Designing a minibinder against EACC1 from Nocardia

How can a small protein hold on to a surface covered in charge? Charged side chains are comfortable in water, and a binder has to compensate them for any water it displaces. That was the problem on the effector-associated constant component EACC1 from Nocardia, where a largely helical site mixed acidic residues and arginines with a few nonpolar side chains. All structures and effects on binding described here were computed, not measured.

The target sequence was: MREQMEFTVVEVGADPERLSWDSDLLLAELRELDFDDIGRPTGGPASARTRAGDVTAVASIIAIVSSPAVTQAAIEVVKSWLTRRDHGVVRVKLDDDEIEIPVASTDEKRKLLAAFLARHRAPNHGKT

The starting binder, 63 residues long, was: SYDVEEGLLRLADAATAEEAERLRREVLEHAETERQRRRAERYYSLNRRYLERFGPRPPRAAQ

Folding the sequences together gives this model.
Amino acid sequence: MREQMEFTVVEVGADPERLSWDSDLLLAELRELDFDDIGRPTGGPASARTRAGDVTAVASIIAIVSSPAVTQAAIEVVKSWLTRRDHGVVRVKLDDDEIEIPVASTDEKRKLLAAFLARHRAPNHGKT
Amino acid sequence: SYDVEEGLLRLADAATAEEAERLRREVLEHAETERQRRRAERYYSLNRRYLERFGPRPPRAAQ
Repeated sequence: MREQMEFTVVEVGADPERLSWDSDLLLAELRELDFDDIGRPTGGPASARTRAGDVTAVASIIAIVSSPAVTQAAIEVVKSWLTRRDHGVVRVKLDDDEIEIPVASTDEKRKLLAAFLARHRAPNHGKT
Repeated sequence: SYDVEEGLLRLADAATAEEAERLRREVLEHAETERQRRRAERYYSLNRRYLERFGPRPPRAAQ
């Protein structure tokens, strides 16, 4: 089953161009995985404003995935990349489901990520 | 022995053009597959473009 996976890199107070260029490195790392397709969405990098007028830099990567193993591997690449940056988060959307991956995890966030991966690990009601 | 995967990650994160160049050569010297060599060139190219545009990366807290 082919699903769309979207990675949205979010960093409050960051320069949008710098974030976009940093996320090119994330894209290059993700390209080592066996996605069916991966690249940038139309429209390029963007900024989102908060209620307080703070600028939030946003850069997105879109992939087509057909393997839960690739989905799991992609999450590990994102975690490693975030750890090396030491700031920011990546929101991962898979179809209509979404999880946020921070640099540092709490027990609650680890449980949420595990549930997310379990929901998408396999097309599993025909597979155990 | 040399860990090519760790070398690639260090190359992607190199703070200066000189360090990126050194790490690129080091990775290429130890690369065992064409895929690893292509990754080295790709990560080098992306990091060099970043460094040219934004200058050296800040020092990491891990020293």

At the start, the binder laid its third helix along the target from E17 to E32, while its first helix and a loop near its end reached the target's R84. A script chose the mutations, and each trial was built on and compared with the best design so far, called the reference.

Trial 1. The first mutation was S to R at position 45, in the binder's third helix, where the serine had no lasting contact with the target. The variant ranked better and became the reference. The arginine found no steady partner either, but salt bridges appeared from binder D13 to target R85 and from binder R49 to target D24, while binder R35 lost its hydrogen bond to the backbone of target E32. The benefit was probably indirect.

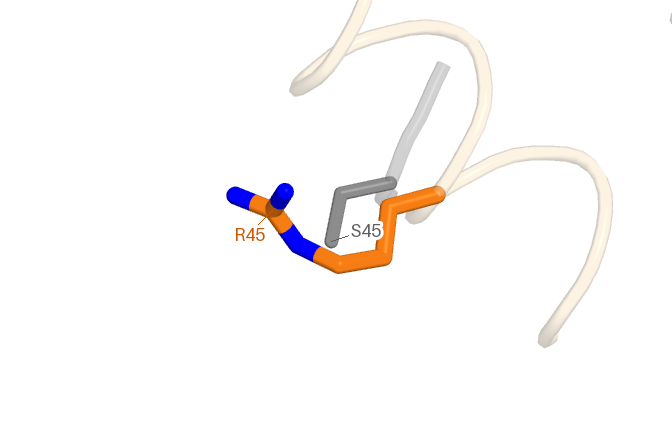
S to R at position 45, with the old side chain gray, the new one orange and no target residue, blue in other close-ups, near enough to draw. Only one of the repeated predictions is pictured each time, with dashes for its possible hydrogen bonds; a bond that most other predictions lack is treated as absent in the text.

Trial 2. R to M at position 57 replaced a loop arginine that paired with target D22 and lay near the like charge of target R85. Predicted binding was far weaker, and the mutation was dropped. The binder could not be placed reliably, which suggested that the salt bridge was worth more than any relief from repulsion.

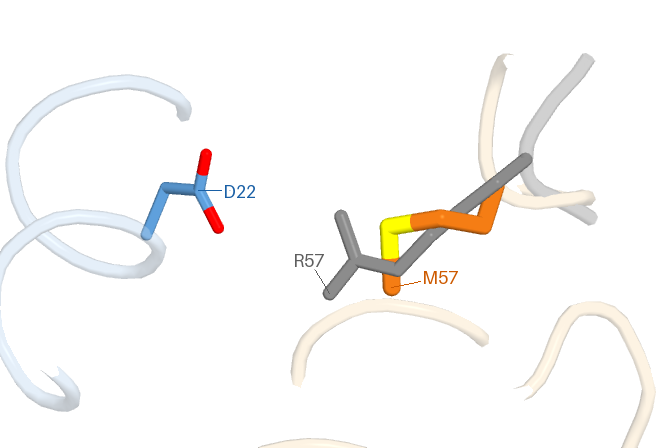
R to M at position 57, laid onto the earlier pose beside target D22.

Trial 3. The third helix took Y to H at position 43, L to K at 46 and R to L at 49. The tyrosine had rested on target L25, A28 and E29, the leucine on target D24 and L25, and the arginine on target W21 while pairing with D24. The variant ranked far worse, had no dependable binding mode and was discarded. Losing nonpolar cover and a charge pair together was a plausible cause, though no single mutation could be blamed.

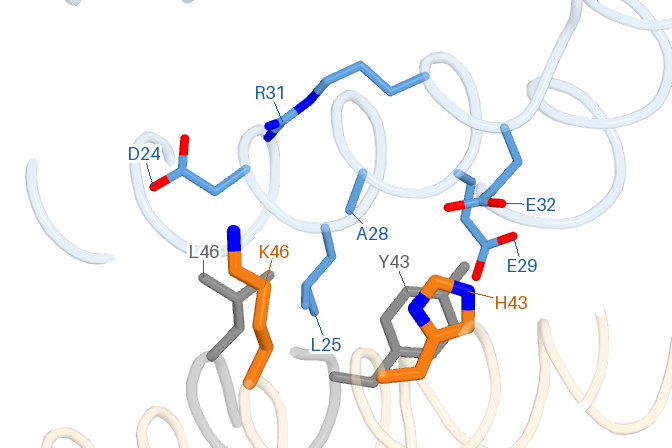
Y to H at position 43 and L to K at 46, with target D24, L25, A28, E29, R31 and E32.

Trial 4. L to T at position 46 changed only the leucine lying against target D24 and L25. This was predicted to destabilize the complex, so the reference stood. Threonine reached the same residues, but binder R49 lost its salt bridge to target D24, and binder R42 came near the like charge of target R31. A smaller, more polar side chain probably fitted this patch less well.

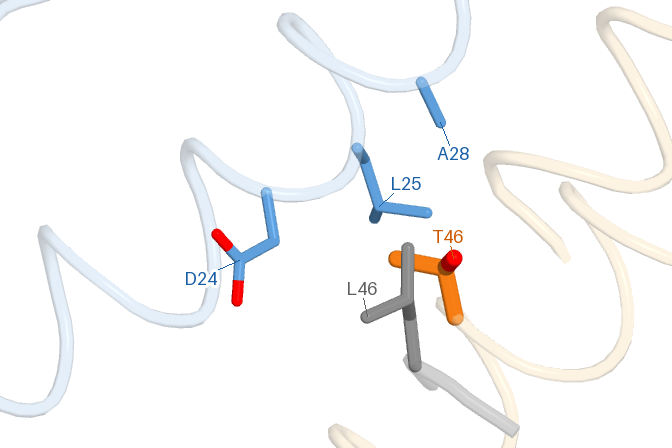
L to T at position 46, with target D24, L25 and A28.

Trial 5. T to S at position 33 came with R to K at 35. The threonine, in a loop, had no steady target partner, and the third-helix arginine only grazed target E32. The pair came out ahead in the prediction and was carried forward. The new residues behaved much like the old, and binder L9 stopped packing against target R84, so the contacts did not explain the gain.

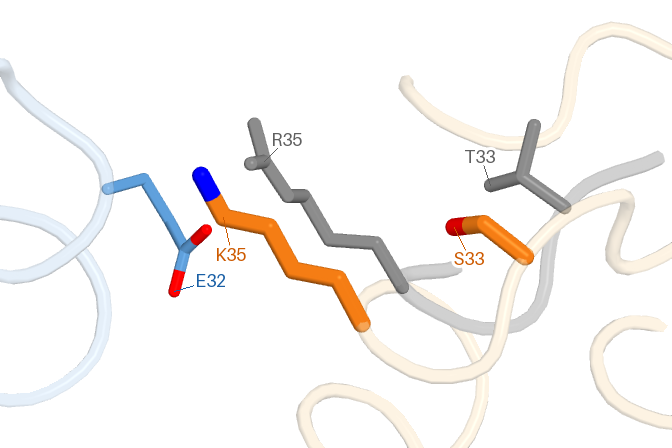
T to S at position 33 and R to K at 35, with target E32.

Trial 6. Next were D to Q at position 13 and R to T at 49. The first-helix aspartate had formed salt bridges with target R84 and R85, while the arginine lay on target W21 and paired with D24. The variant was far inferior by the score and was set aside. Its placement was uncertain, perhaps because charge pairs had been removed from separate parts of the interface at once.

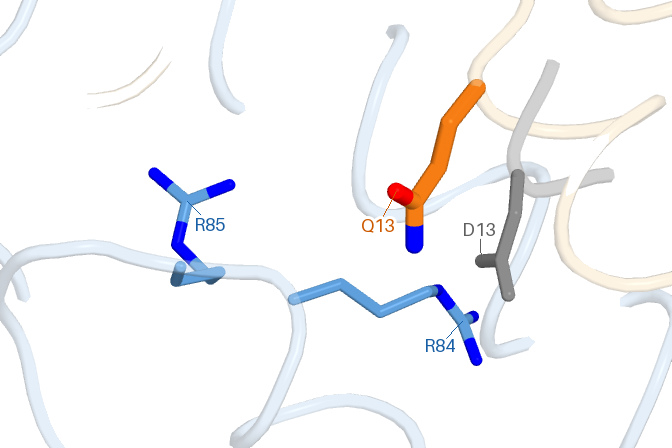
D to Q at position 13, with target R84 and R85.

Trial 7. R to L at position 60 replaced a loop arginine that leaned on target R84 and hydrogen-bonded to its backbone. Predicted binding was essentially unchanged, and the reference stayed. Leucine merely brushed that residue, so the hydrogen bond appeared dispensable.

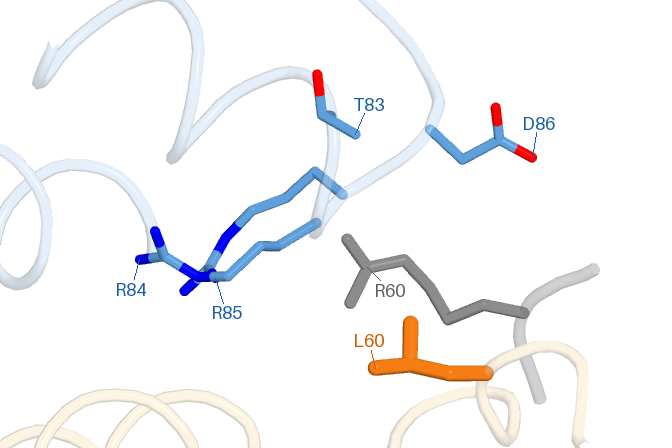
R to L at position 60, with target T83, R84, R85 and D86.

Trial 8. This trial combined R to Y at position 24, R to E at 42 and R to H at 60. Binder R24, in the second helix, had no regular target contact. Binder R42, in the third, touched target A28 and paired with E32, and binder R60 held target R84. The combination was predicted to stabilize the complex and became the reference. The tyrosine gained no steady contact, the glutamate formed a salt bridge with target R31, and the histidine settled against target D86. Less positive charge near the target's arginines may have helped, but no mutation was isolated.

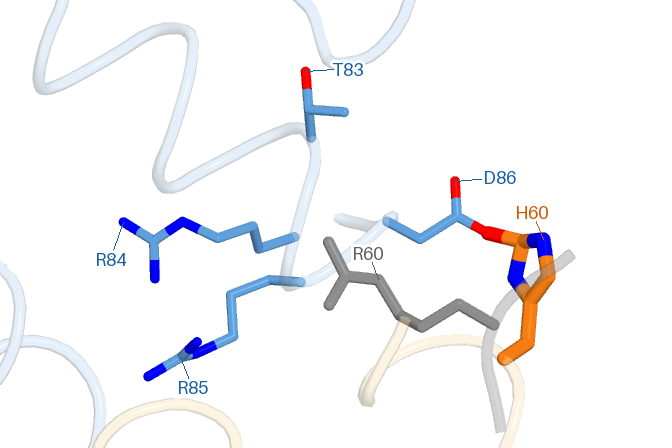
R to H at position 60, with target T83, R84, R85 and D86.

Trial 9. R to E at position 49 reversed the charge of the residue that lay on target W21 and paired with D24. Predicted binding was weaker, and the arginine was retained. Glutamate still touched the tryptophan, but the salt bridge was gone, the likely cost of facing an acid with an acid. Elsewhere, binder L9 met target R84, and binder E42 approached the like charge of target E32.

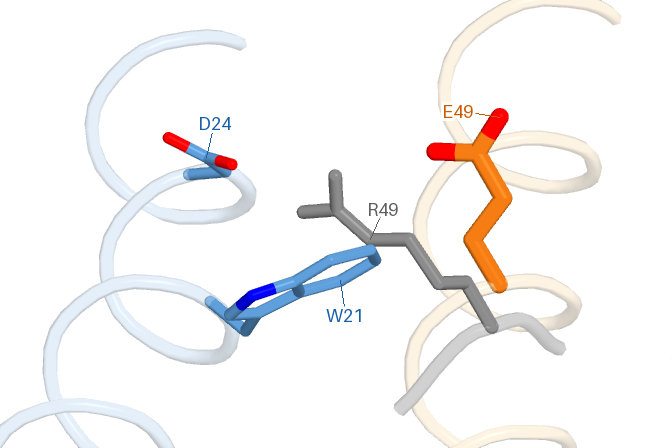
R to E at position 49, with target W21 and D24.

Trial 10. A to E at position 12 was joined by R to V at 49 and H to V at 60. The first-helix alanine had lightly touched target L25, E29 and R85, the arginine had engaged target W21 and D24, and the histidine target D86. The variant came out far behind in the prediction and was dropped, with no trustworthy structure to inspect. A lost salt bridge and a new acid near target E29 could both have contributed.

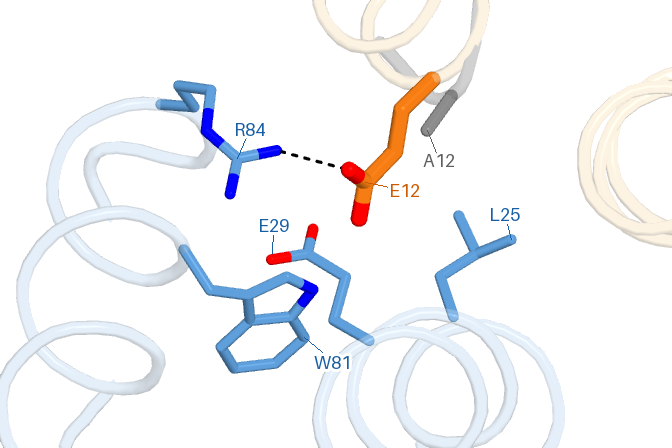
A to E at position 12, with target L25, E29, W81 and R84.

Trial 11. Y to D at position 50 replaced a third-helix tyrosine that nestled against target R18, W21 and D22 and hydrogen-bonded to R18. It ranked far worse and was not kept. No reliable complex emerged. Aspartate presumably could not fill the ring's space, and it brought negative charge toward target D22.

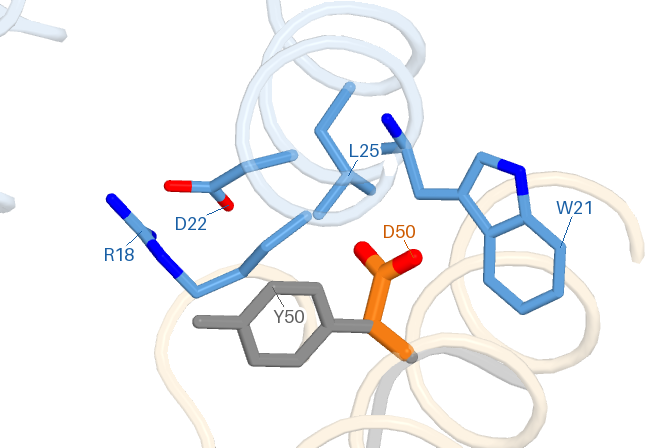
Y to D at position 50, laid onto the earlier pose with target R18, W21, D22 and L25.

Trial 12. E to D at position 42 shortened the partner of target R31, and A to V at 61 enlarged a loop residue that skimmed target D86. The variant ranked about level with the reference, which stayed. Neither new residue kept a steady target contact, suggesting that the salt bridge to R31 was not essential.

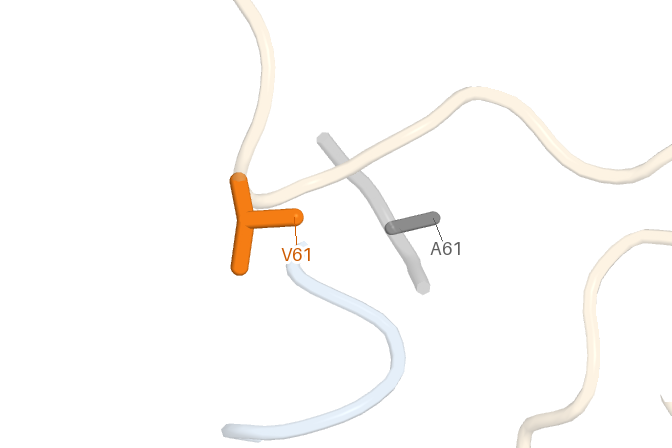
A to V at position 61, with the old binder laid onto the new pose and no target residue near enough to draw.

Trial 13. F to W at position 54 enlarged a third-helix ring that sat against target E17, R18 and W21. Predicted binding was about the same, and phenylalanine remained. Tryptophan touched target D15, E17 and R18, apparently trading one contact for another of similar value.

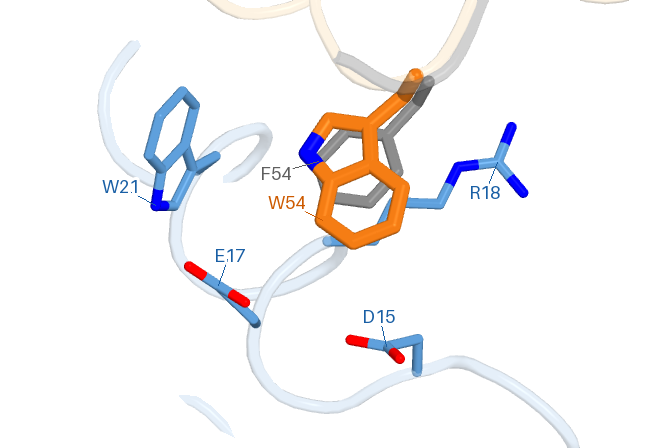
F to W at position 54, with target D15, E17, R18 and W21.

Trial 14. Here A to E at position 12 came with R to E at 39 and L to M at 46. The alanine had grazed target L25, E29 and R85, the third-helix arginine had paired with target E32, and the leucine had covered target D24 and L25. The set was predicted to destabilize the complex greatly and was rejected. The geometry was unresolved, but repulsion from target E29 and E32 was a reasonable guess, with methionine's share unknown.

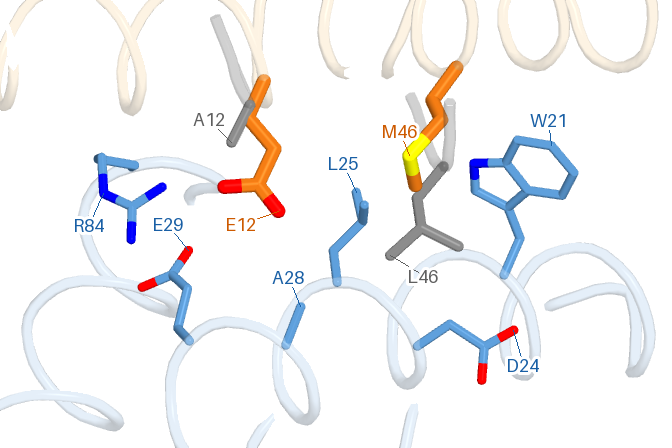
A to E at position 12 and L to M at 46, with target W21, D24, L25, A28, E29 and R84.

Trial 15. Y to E at position 50 again replaced the ring lying on target R18, W21 and D22. Predicted binding was far weaker, and tyrosine stayed. As with aspartate, the binder found no convincing placement, so a longer acid seemed no substitute for the aromatic ring.

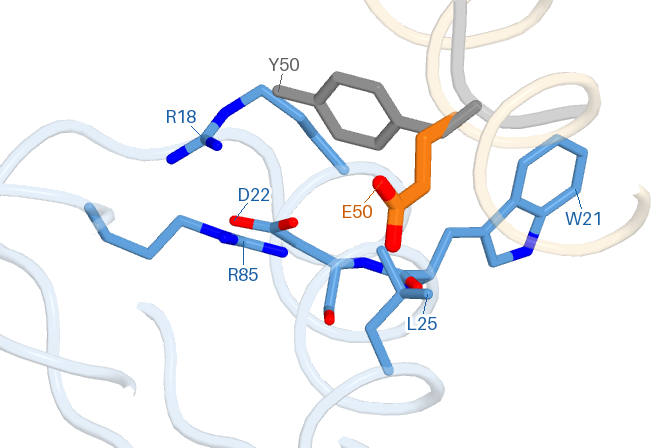
Y to E at position 50, laid onto the earlier pose with target R18, W21, D22, L25 and R85.

Trial 16. L to M at position 9 accompanied F to L at 54. The first-helix leucine had only brushed target E29 and R84, whereas the phenylalanine pressed against target E17, R18 and W21. The variant ranked far worse and was discarded, its contacts too uncertain to read. Losing the ring seemed the likelier cause, since tryptophan had been tolerated, but neither mutation was tested alone.

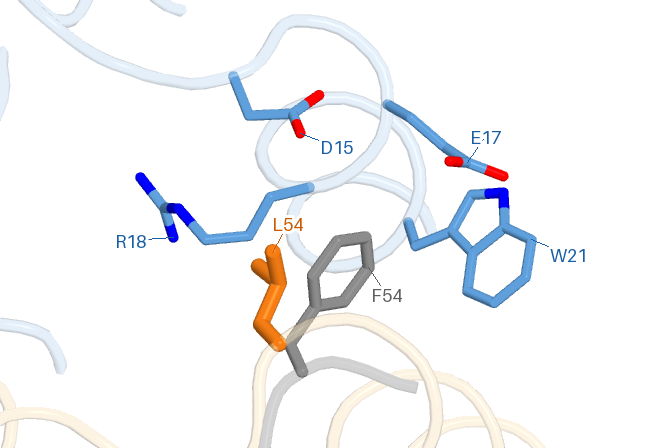
F to L at position 54, laid onto the earlier pose with target D15, E17, R18 and W21.

The best design overall came from trial 8 and ranked far better than the start. It carried R to Y at position 24, T to S at 33, R to K at 35, R to E at 42, S to R at 45 and R to H at 60, and its interface was predicted with confidence.

Its sequence was: SYDVEEGLLRLADAATAEEAERLYREVLEHAESEKQRRRAEEYYRLNRRYLERFGPRPPHAAQ

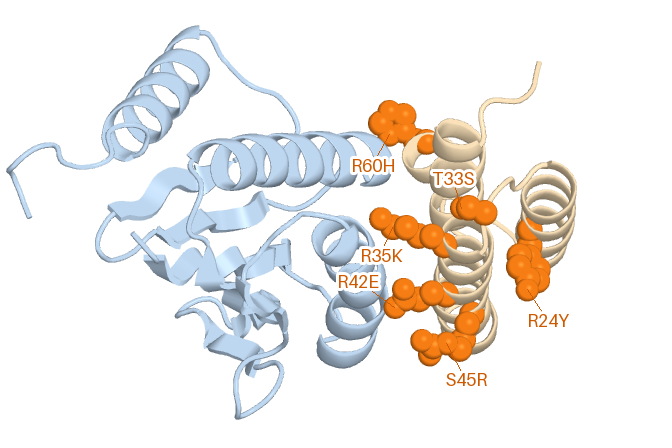
The whole final complex, with the target pale blue, the binder pale orange and side chains that differ from the start as orange spheres.

What, then, did this target want? The predictions favored a third helix with an aromatic and nonpolar center: tyrosine at 50 against target R18, W21 and D22, an aromatic ring at 54, and leucine at 46 over target D24 and L25. Around that center they favored complementary charges, most clearly arginine at 57 for target D22 and arginine at 49 for target D24. The best model also paired binder D13 with target R84 and R85, binder K35 and R39 with target E32, and binder R53 with target E17, though none of these was tested alone. Binder positions 42 and 60 were more forgiving.

The predictions argued against acids at 49 or 50, a small polar residue at 46, removing the charge at 57, and disturbing several established contacts together. They favored keeping the center and its neighboring salt bridges intact while varying the edges of the interface and the positions beyond it.